# Side-chain swaps in a nanobody against a DUF4258 protein

The target is a DUF4258 domain-containing protein from Actinomycetes, or possibly one domain of it: MVMDSYLFVEKTYENLATSGIPPLAVTDVLYSTPTVRRHFGSSLQVAGQDRDGAWLAVALVEDDDDDTYTVTGARHLDDDEIDAITRIIEKEER

The starting binder is a nanobody of 113 residues: QVQLQESGGGLVQPGGSLRLSCAASGTLFNINAMGWYRQAPGKERELVASIGVFGFTKYAESVEGRFTISRDNVKNTLYLQMNSLKPEDTAMYYCRDKDTGSWGQGTQVTVSS

Folding the sequences together gives this model.
Amino acid sequence: MVMDSYLFVEKTYENLATSGIPPLAVTDVLYSTPTVRRHFGSSLQVAGQDRDGAWLAVALVEDDDDDTYTVTGARHLDDDEIDAITRIIEKEER
Amino acid sequence: QVQLQESGGGLVQPGGSLRLSCAASGTLFNINAMGWYRQAPGKERELVASIGVFGFTKYAESVEGRFTISRDNVKNTLYLQMNSLKPEDTAMYYCRDKDTGSWGQGTQVTVSS
């Protein structure tokens, strides 16, 4: 089974530090369920929760290799965004 | 350091249209929550429109259906298309990066016959 590969590069760690988000929280979101994922060209955005329940958005760009994405950064979602994402998740769960 | 620069304001007659632009630098533009705010003389600054993750938008009730927020992640530019302008829309319009708290300098919109 082929799985997505996520790369953390120096710029990733710089951006996460600026946002006050530990890299482990990003890993939690990327490998957790439920998540919402949306492509915008070569960009990917993923919304989900870390192990402490905090809602994050993770930004990624697709590398030349299929199924490989470089994490560019992350941020906390605001309340309106959480409401919208939660409604999407509840709909998909039935 | 995040820098935001608005443009596109001006004088327009009621019923007219304007398109505001906000050029951003030094930010994670494509993921950050961005917004347009306005301030009329003697009033507090109020949210006009915001755009967030996945392109979710929110509008003040007074502008819904007339204004459209959008962004161009290639140009790192936030837009506000303002149609059917009314004298009540007269204000200084500001771009904001809601995640960093940064503000632009503002661009004046004046709707007058």

Residues are numbered sequentially along each chain, not by an antibody scheme. None of these binders has been made or assayed, and all structures and binding effects are predictions.

The site on the target combines strand residues, including Arg38, Phe40, Gln45, Ala57, Ala59 and Arg75, with a helix bearing Asp80, Glu81, Ala84 and Ile85. The binder's CDR1 loop sets Ile31 against the strands, while CDR2 spreads Val53, Phe54 and Phe56 across strands and helix. Salt bridges join binder Lys58 to target Asp80 and binder Asp99, in CDR3, to target Arg75. Each variant is built on the working design, the best so far, and compared with it.

## 1. A33I

Carrying A33I, the binder is predicted to attach to the target more firmly. Ala33 in CDR1 only grazes target Arg75 and Glu81, whereas isoleucine rests against both and reaches target Asp78. Charged side chains have hydrocarbon stems, and the larger residue probably fills space beside them. The swap enters the working design.

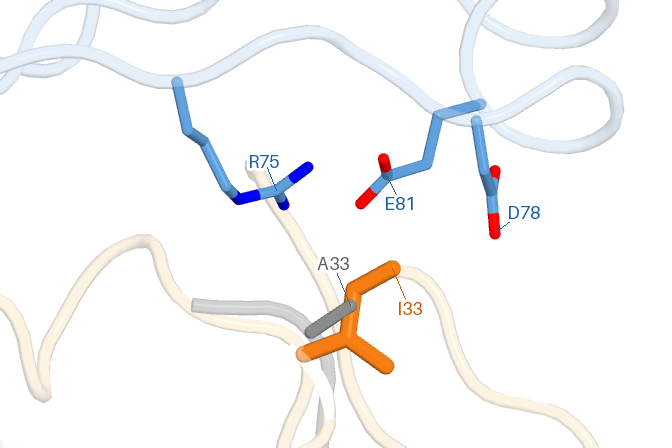
A33I beside target Arg75, Asp78 and Glu81, with the old side chain gray, the new one orange and target residues blue. The close-ups each come from a single predicted structure, whose polar contacts are dashed; the text counts only contacts that most of the models share.

## 2. L28I

L28I leaves predicted binding essentially unchanged. Leucine at this CDR1 position lies against target Gly73, while its isomer lies against target Asn15. One modest contact seems to substitute for another, and the working design keeps Leu28.

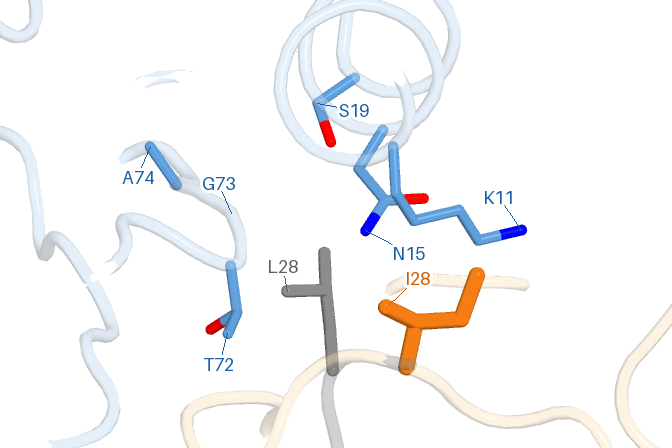
L28I with target residues including Asn15, Thr72 and Gly73.

## 3. G55D

The complex formed with G55D is predicted to be tighter than that of the working design. Glycine and aspartate at this CDR2 position both merely brush target Phe40, so the contacts do not explain the gain. Aspartate may steady the loop, since it suits turns and is less flexible than glycine. The swap is carried forward with A33I.

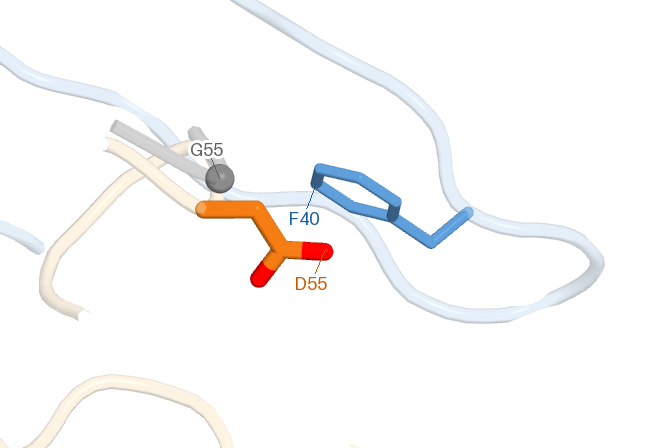
G55D next to target Phe40.

## 4. I33W/G52E/F54Q

With I33W/G52E/F54Q, the binder is expected to attach far less firmly. In the working design, Ile33 meets target Arg75, Asp78 and Glu81, Gly52 lies near target Glu81, and Phe54 covers a patch including target Val36, Ala47 and Ile85. The variant cannot be placed reliably, so its contacts are unknown. Crowding, charge repulsion and loss of the aromatic ring are all plausible, but no single swap can be blamed. None is kept.

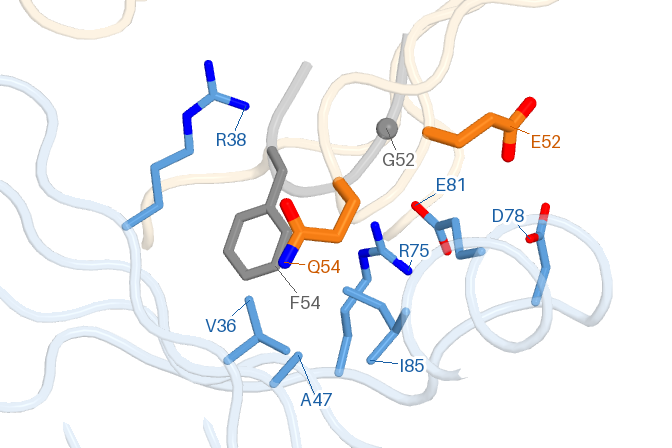
F54Q and G52E laid onto the earlier design's pose, near target Val36, Arg38, Glu81 and Ile85.

## 5. I31W

I31W greatly weakens predicted binding. Binder Ile31 sits among target Gln45, Ala59, Ala74 and Arg75. Tryptophan keeps the backbone hydrogen bond with target Arg75 and reaches target Ala57 and Gly73, but leaves Gln45. The rigid indole probably fits this spot poorly despite its wider reach. Ile31 stays.

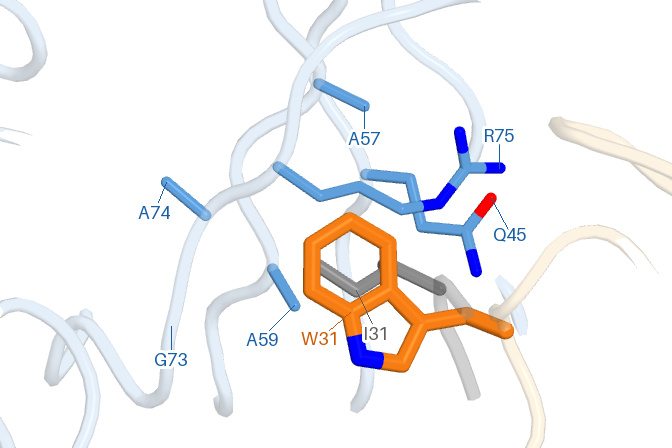
I31W among target Gln45, Ala57, Ala59, Gly73 and Arg75.

## 6. I31V

The modelled complex bearing I31V is likely looser than with the working design. Valine retains target Ala59 and Arg75, including the backbone hydrogen bond, but loses target Gln45 and Ala74. It is only one carbon smaller, which suggests that isoleucine's full length is useful here. The swap is dropped.

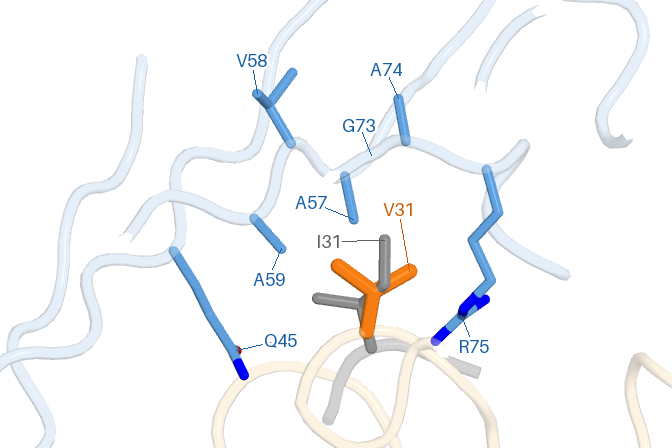
I31V with target Gln45, Ala59, Ala74 and Arg75.

## 7. K58R

Carrying K58R, the binder is predicted to attach with about equal firmness. Either residue at this CDR2 position leans on target Asp80 and forms a salt bridge with it, so either positive group appears to serve. Binder Ile31 loses its packing against target Arg75 without an evident net cost. Lys58 remains.

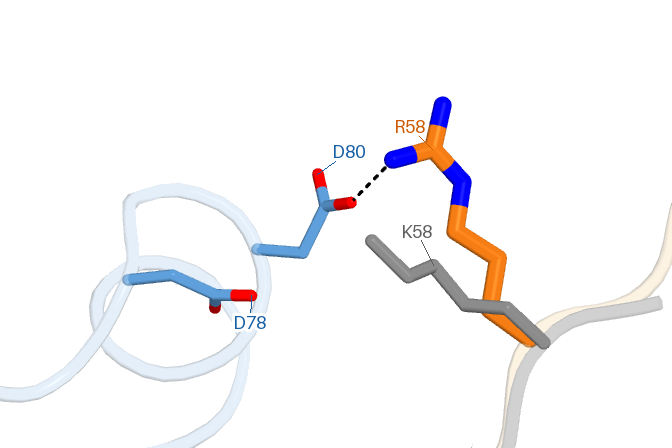
K58R near target Asp78 and Asp80.

## 8. D99Y

D99Y weakens computed binding to the target. Binder Asp99 forms a salt bridge with target Arg75, whereas tyrosine lies against that arginine and both touches and hydrogen-bonds to target Ser19. Binder Lys58 also loses its packing with target Asp80. The new contacts apparently do not repay the exchange of a small charged group for a bulky ring, and the swap is set aside.

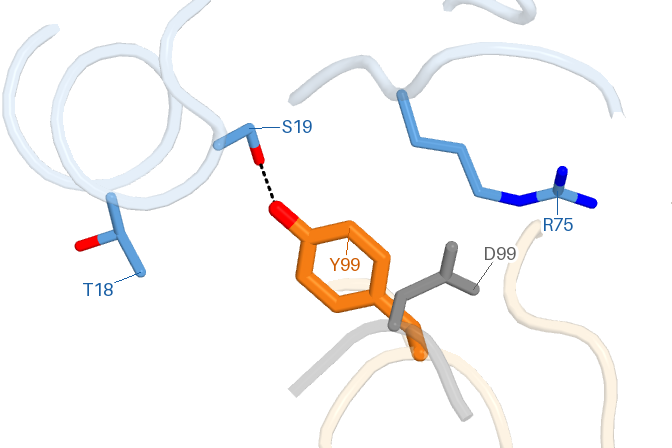
D99Y with target Thr18, Ser19 and Arg75.

## 9. I31E

The complex bearing I31E is predicted to be far looser than with the working design. Isoleucine's contacts include the nonpolar target residues Ala59 and Ala74, while the glutamate variant yields no dependable binding geometry. A reasonable inference is that stripping water from a carboxylate costs too much here, even with target Arg75 nearby. Ile31 is retained.

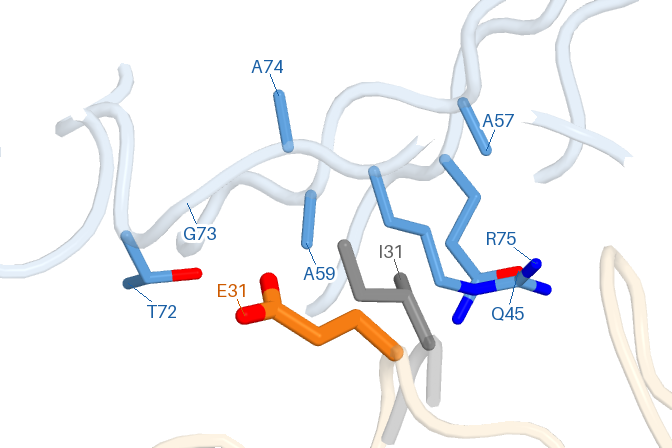
I31E with target Gln45, Ala59, Ala74 and Arg75.

## 10. D55F

With D55F, the binder is expected to hold the target far less firmly. Phenylalanine settles against target Phe40, which aspartate hardly reaches. Pairing two rings looks attractive, so this contact does not account for the loss. The CDR2 loop may instead need a small polar residue here to keep its shape. Asp55 stays.

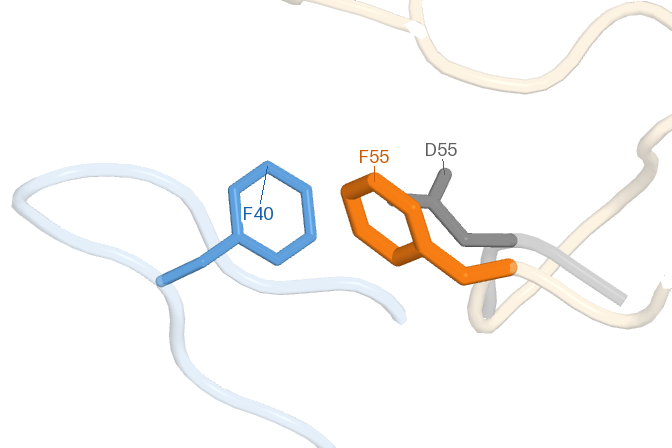
D55F beside target Phe40.

## 11. I31P/N32Q/F56M

I31P/N32Q/F56M weakens predicted binding. Proline gives up target Gln45 and Ala74 while gaining Ala57, and binder Asn30 loses its backbone hydrogen bond with target Gln45. Binder position 32 only skims target Arg75 with either amide. On the target helix, methionine keeps Ala84 and Ile85 but lacks phenylalanine's contacts with Glu81 and Ile88. Either loop could contribute to the loss, and all three swaps are dropped.

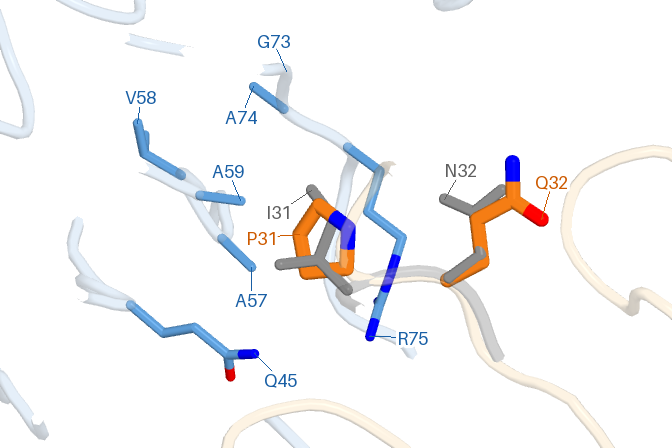
I31P and N32Q near target Gln45, Ala57, Ala59 and Arg75.

## 12. I31P

With I31P alone, the modelled complex is likely looser than with the working design. Proline keeps its contact with target Gln45 and the backbone hydrogen bond with target Arg75, but no longer nestles against target Ala59, Ala74 or Arg75. Binder Asn30 again loses its bond with target Gln45, suggesting that proline's ring distorts the neighboring backbone. The swap is not adopted.

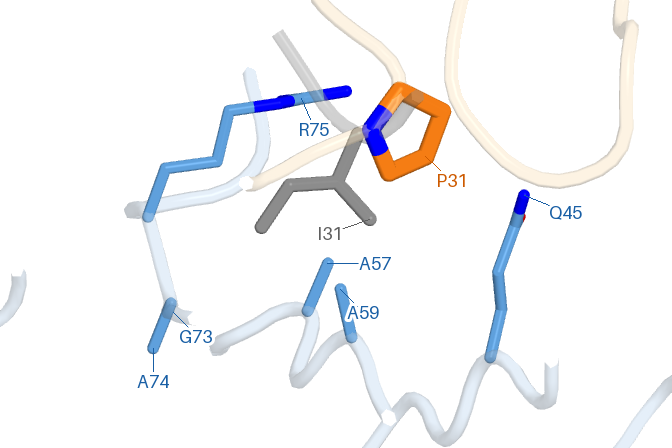
I31P among target Gln45, Ala59, Ala74 and Arg75.

## 13. V53G

Carrying V53G, the binder is predicted to attach less firmly. Binder Val53 fits against target Ala57, Leu77 and Glu81, and glycine preserves only the backbone hydrogen bond with Glu81. Binder Phe54 picks up target Val46 and Ala57 but lets go of Val36. This rearrangement apparently cannot replace the missing nonpolar side chain, so Val53 remains.

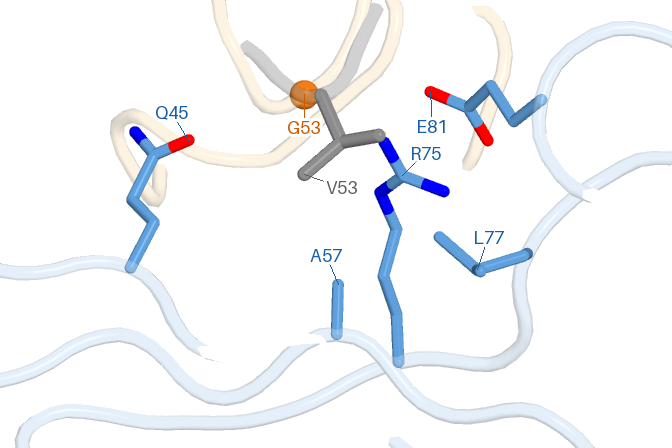
V53G with target Ala57, Leu77 and Glu81.

## 14. F54Q

F54Q is computed to weaken binding. Binder Phe54 contacts target Val36, Arg38, Gln45, Ala47 and Ile85, with backbone hydrogen bonds to Arg38 and Gln45. Glutamine touches target Arg38, Ile85 and Ile88 and makes neither bond, while binder Phe56 loses target Ile85. A flexible amide seems a poor substitute for a flat nonpolar ring between strands and helix. Phe54 is kept.

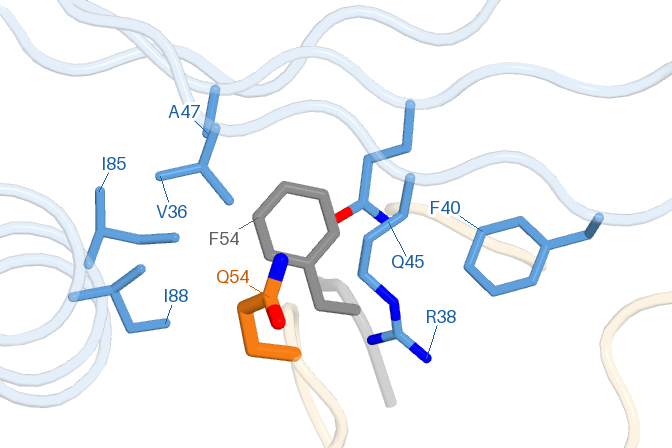
F54Q among target Val36, Arg38, Gln45, Ile85 and Ile88.

## 15. D55K/K98E/D99T

The complex bearing D55K/K98E/D99T is expected to be looser than with the working design. Binder Lys55 lies against target Phe40. In CDR3, Glu98 lacks even lysine's faint contact with target Asp78, and Thr99 gives up the salt bridge with target Arg75. Binder Val53 also loses target Leu77 and its hydrogen bond with target Glu81. Three charges change together, so their effects cannot be separated, and none of the swaps is retained.

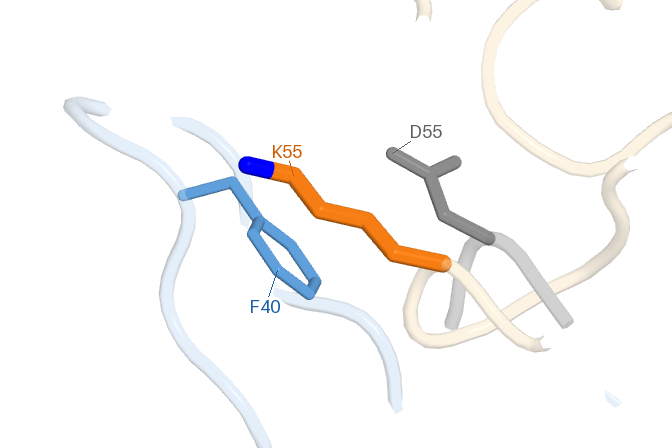
D55K next to target Phe40.

## 16. F54S

With F54S, the binder is predicted to grip the target less firmly. Serine preserves the backbone hydrogen bonds with target Arg38 and Gln45 but none of the ring's packing. Target Ile85 loses binder Phe56 and gains binder Val53. Since the bonds survive, the result points to the nonpolar bulk of Phe54 as important, consistent with F54Q. The working design is unchanged.

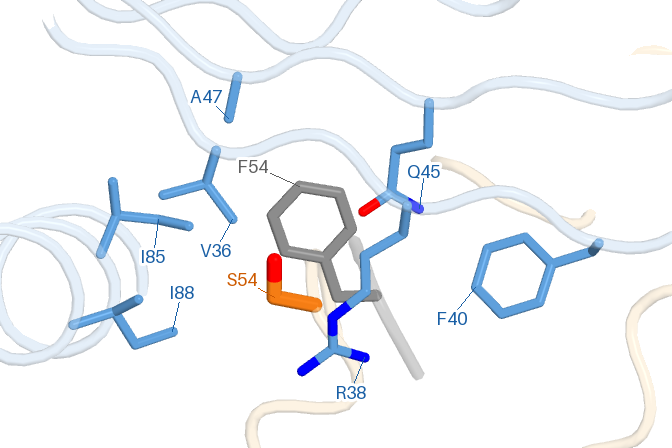
F54S with target Val36, Arg38, Gln45, Ala47 and Ile85.

## 17. V53L

V53L leaves modelled binding about the same. Leucine keeps target Ala57 and adds Gln45, but loses target Leu77 and Glu81, including the backbone hydrogen bond. Among other shifts, binder Phe54 gains target Phe40. Taken with V53G, this suggests that the position needs an aliphatic side chain but allows some latitude in shape. Val53 stays.

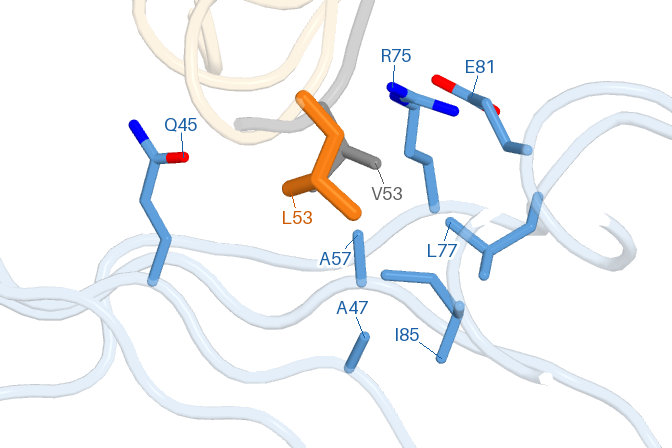
V53L among target Gln45, Ala57, Leu77 and Glu81.

## 18. L28I/G52A/D99N

The complex bearing L28I/G52A/D99N is predicted to be tighter than with the working design. Binder Ile28 makes no lasting contact, where leucine in this comparison meets target Asn15 and Gly73. Binder Ala52 rests on target Glu81, which glycine scarcely touches, and binder Asn99 lies against target Arg75 without the salt bridge. Elsewhere, binder Ile31, Phe54 and Asp55 gain target Val58, Val46 and Phe40 respectively, while binder Ile33 loses target Asp78.

The loops may seat more closely overall. L28I is neutral alone on an earlier working design, but neither G52A nor D99N is isolated, so the credit belongs to the set. All three swaps are kept.

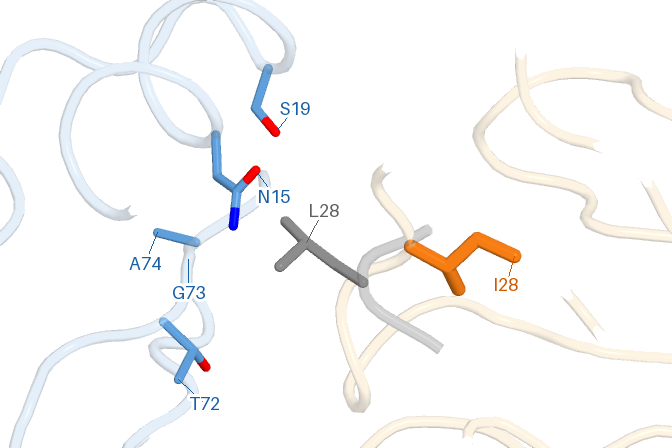
L28I near target Asn15, Ser19 and Gly73.

## The resulting design

The best design carries L28I/A33I/G52A/G55D/D99N. It is predicted to bind far more strongly than the starting nanobody, and its interface is modelled with confidence.

Its sequence is: QVQLQESGGGLVQPGGSLRLSCAASGTIFNINIMGWYRQAPGKERELVASIAVFDFTKYAESVEGRFTISRDNVKNTLYLQMNSLKPEDTAMYYCRDKNTGSWGQGTQVTVSS

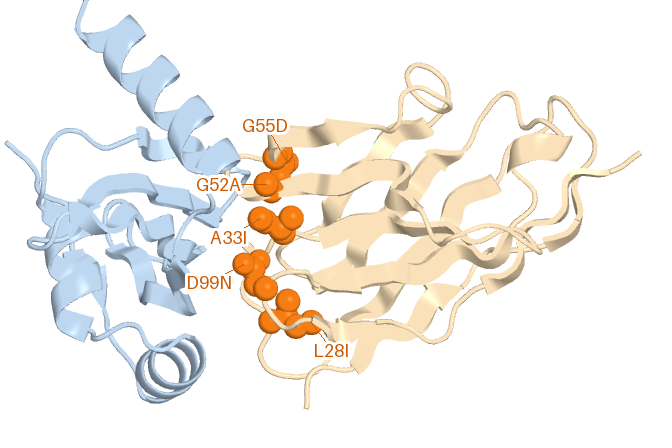
The whole final complex, with the target pale blue, the binder pale orange and side chains that differ from the start as orange spheres.

## What this target wants from a binder

The predictions favor a nonpolar core supplied by CDR1 and CDR2. Binder position 31 does best with isoleucine against target Ala59, Ala74 and Arg75, and position 54 with phenylalanine between the strands and target Ile85. Position 53 accepts valine or leucine, and position 33 prefers isoleucine to alanine beside target Arg75 and Glu81. Binder Phe56 covers the helix, although no variant tests it alone.

Around that core, the predictions favor aspartate at binder position 55 and accept lysine or arginine at 58, facing target Asp80. Alanine at 52 and asparagine at 99 belong to the best combination, so the salt bridge with target Arg75 appears dispensable in that setting.

The models argue against shortening, enlarging, charging or rigidifying binder position 31, removing nonpolar bulk from 53 or 54, and placing aromatic rings at 55 or 99. Those rings gain contacts while predicted binding falls, so a new contact alone is weak evidence of a better fit.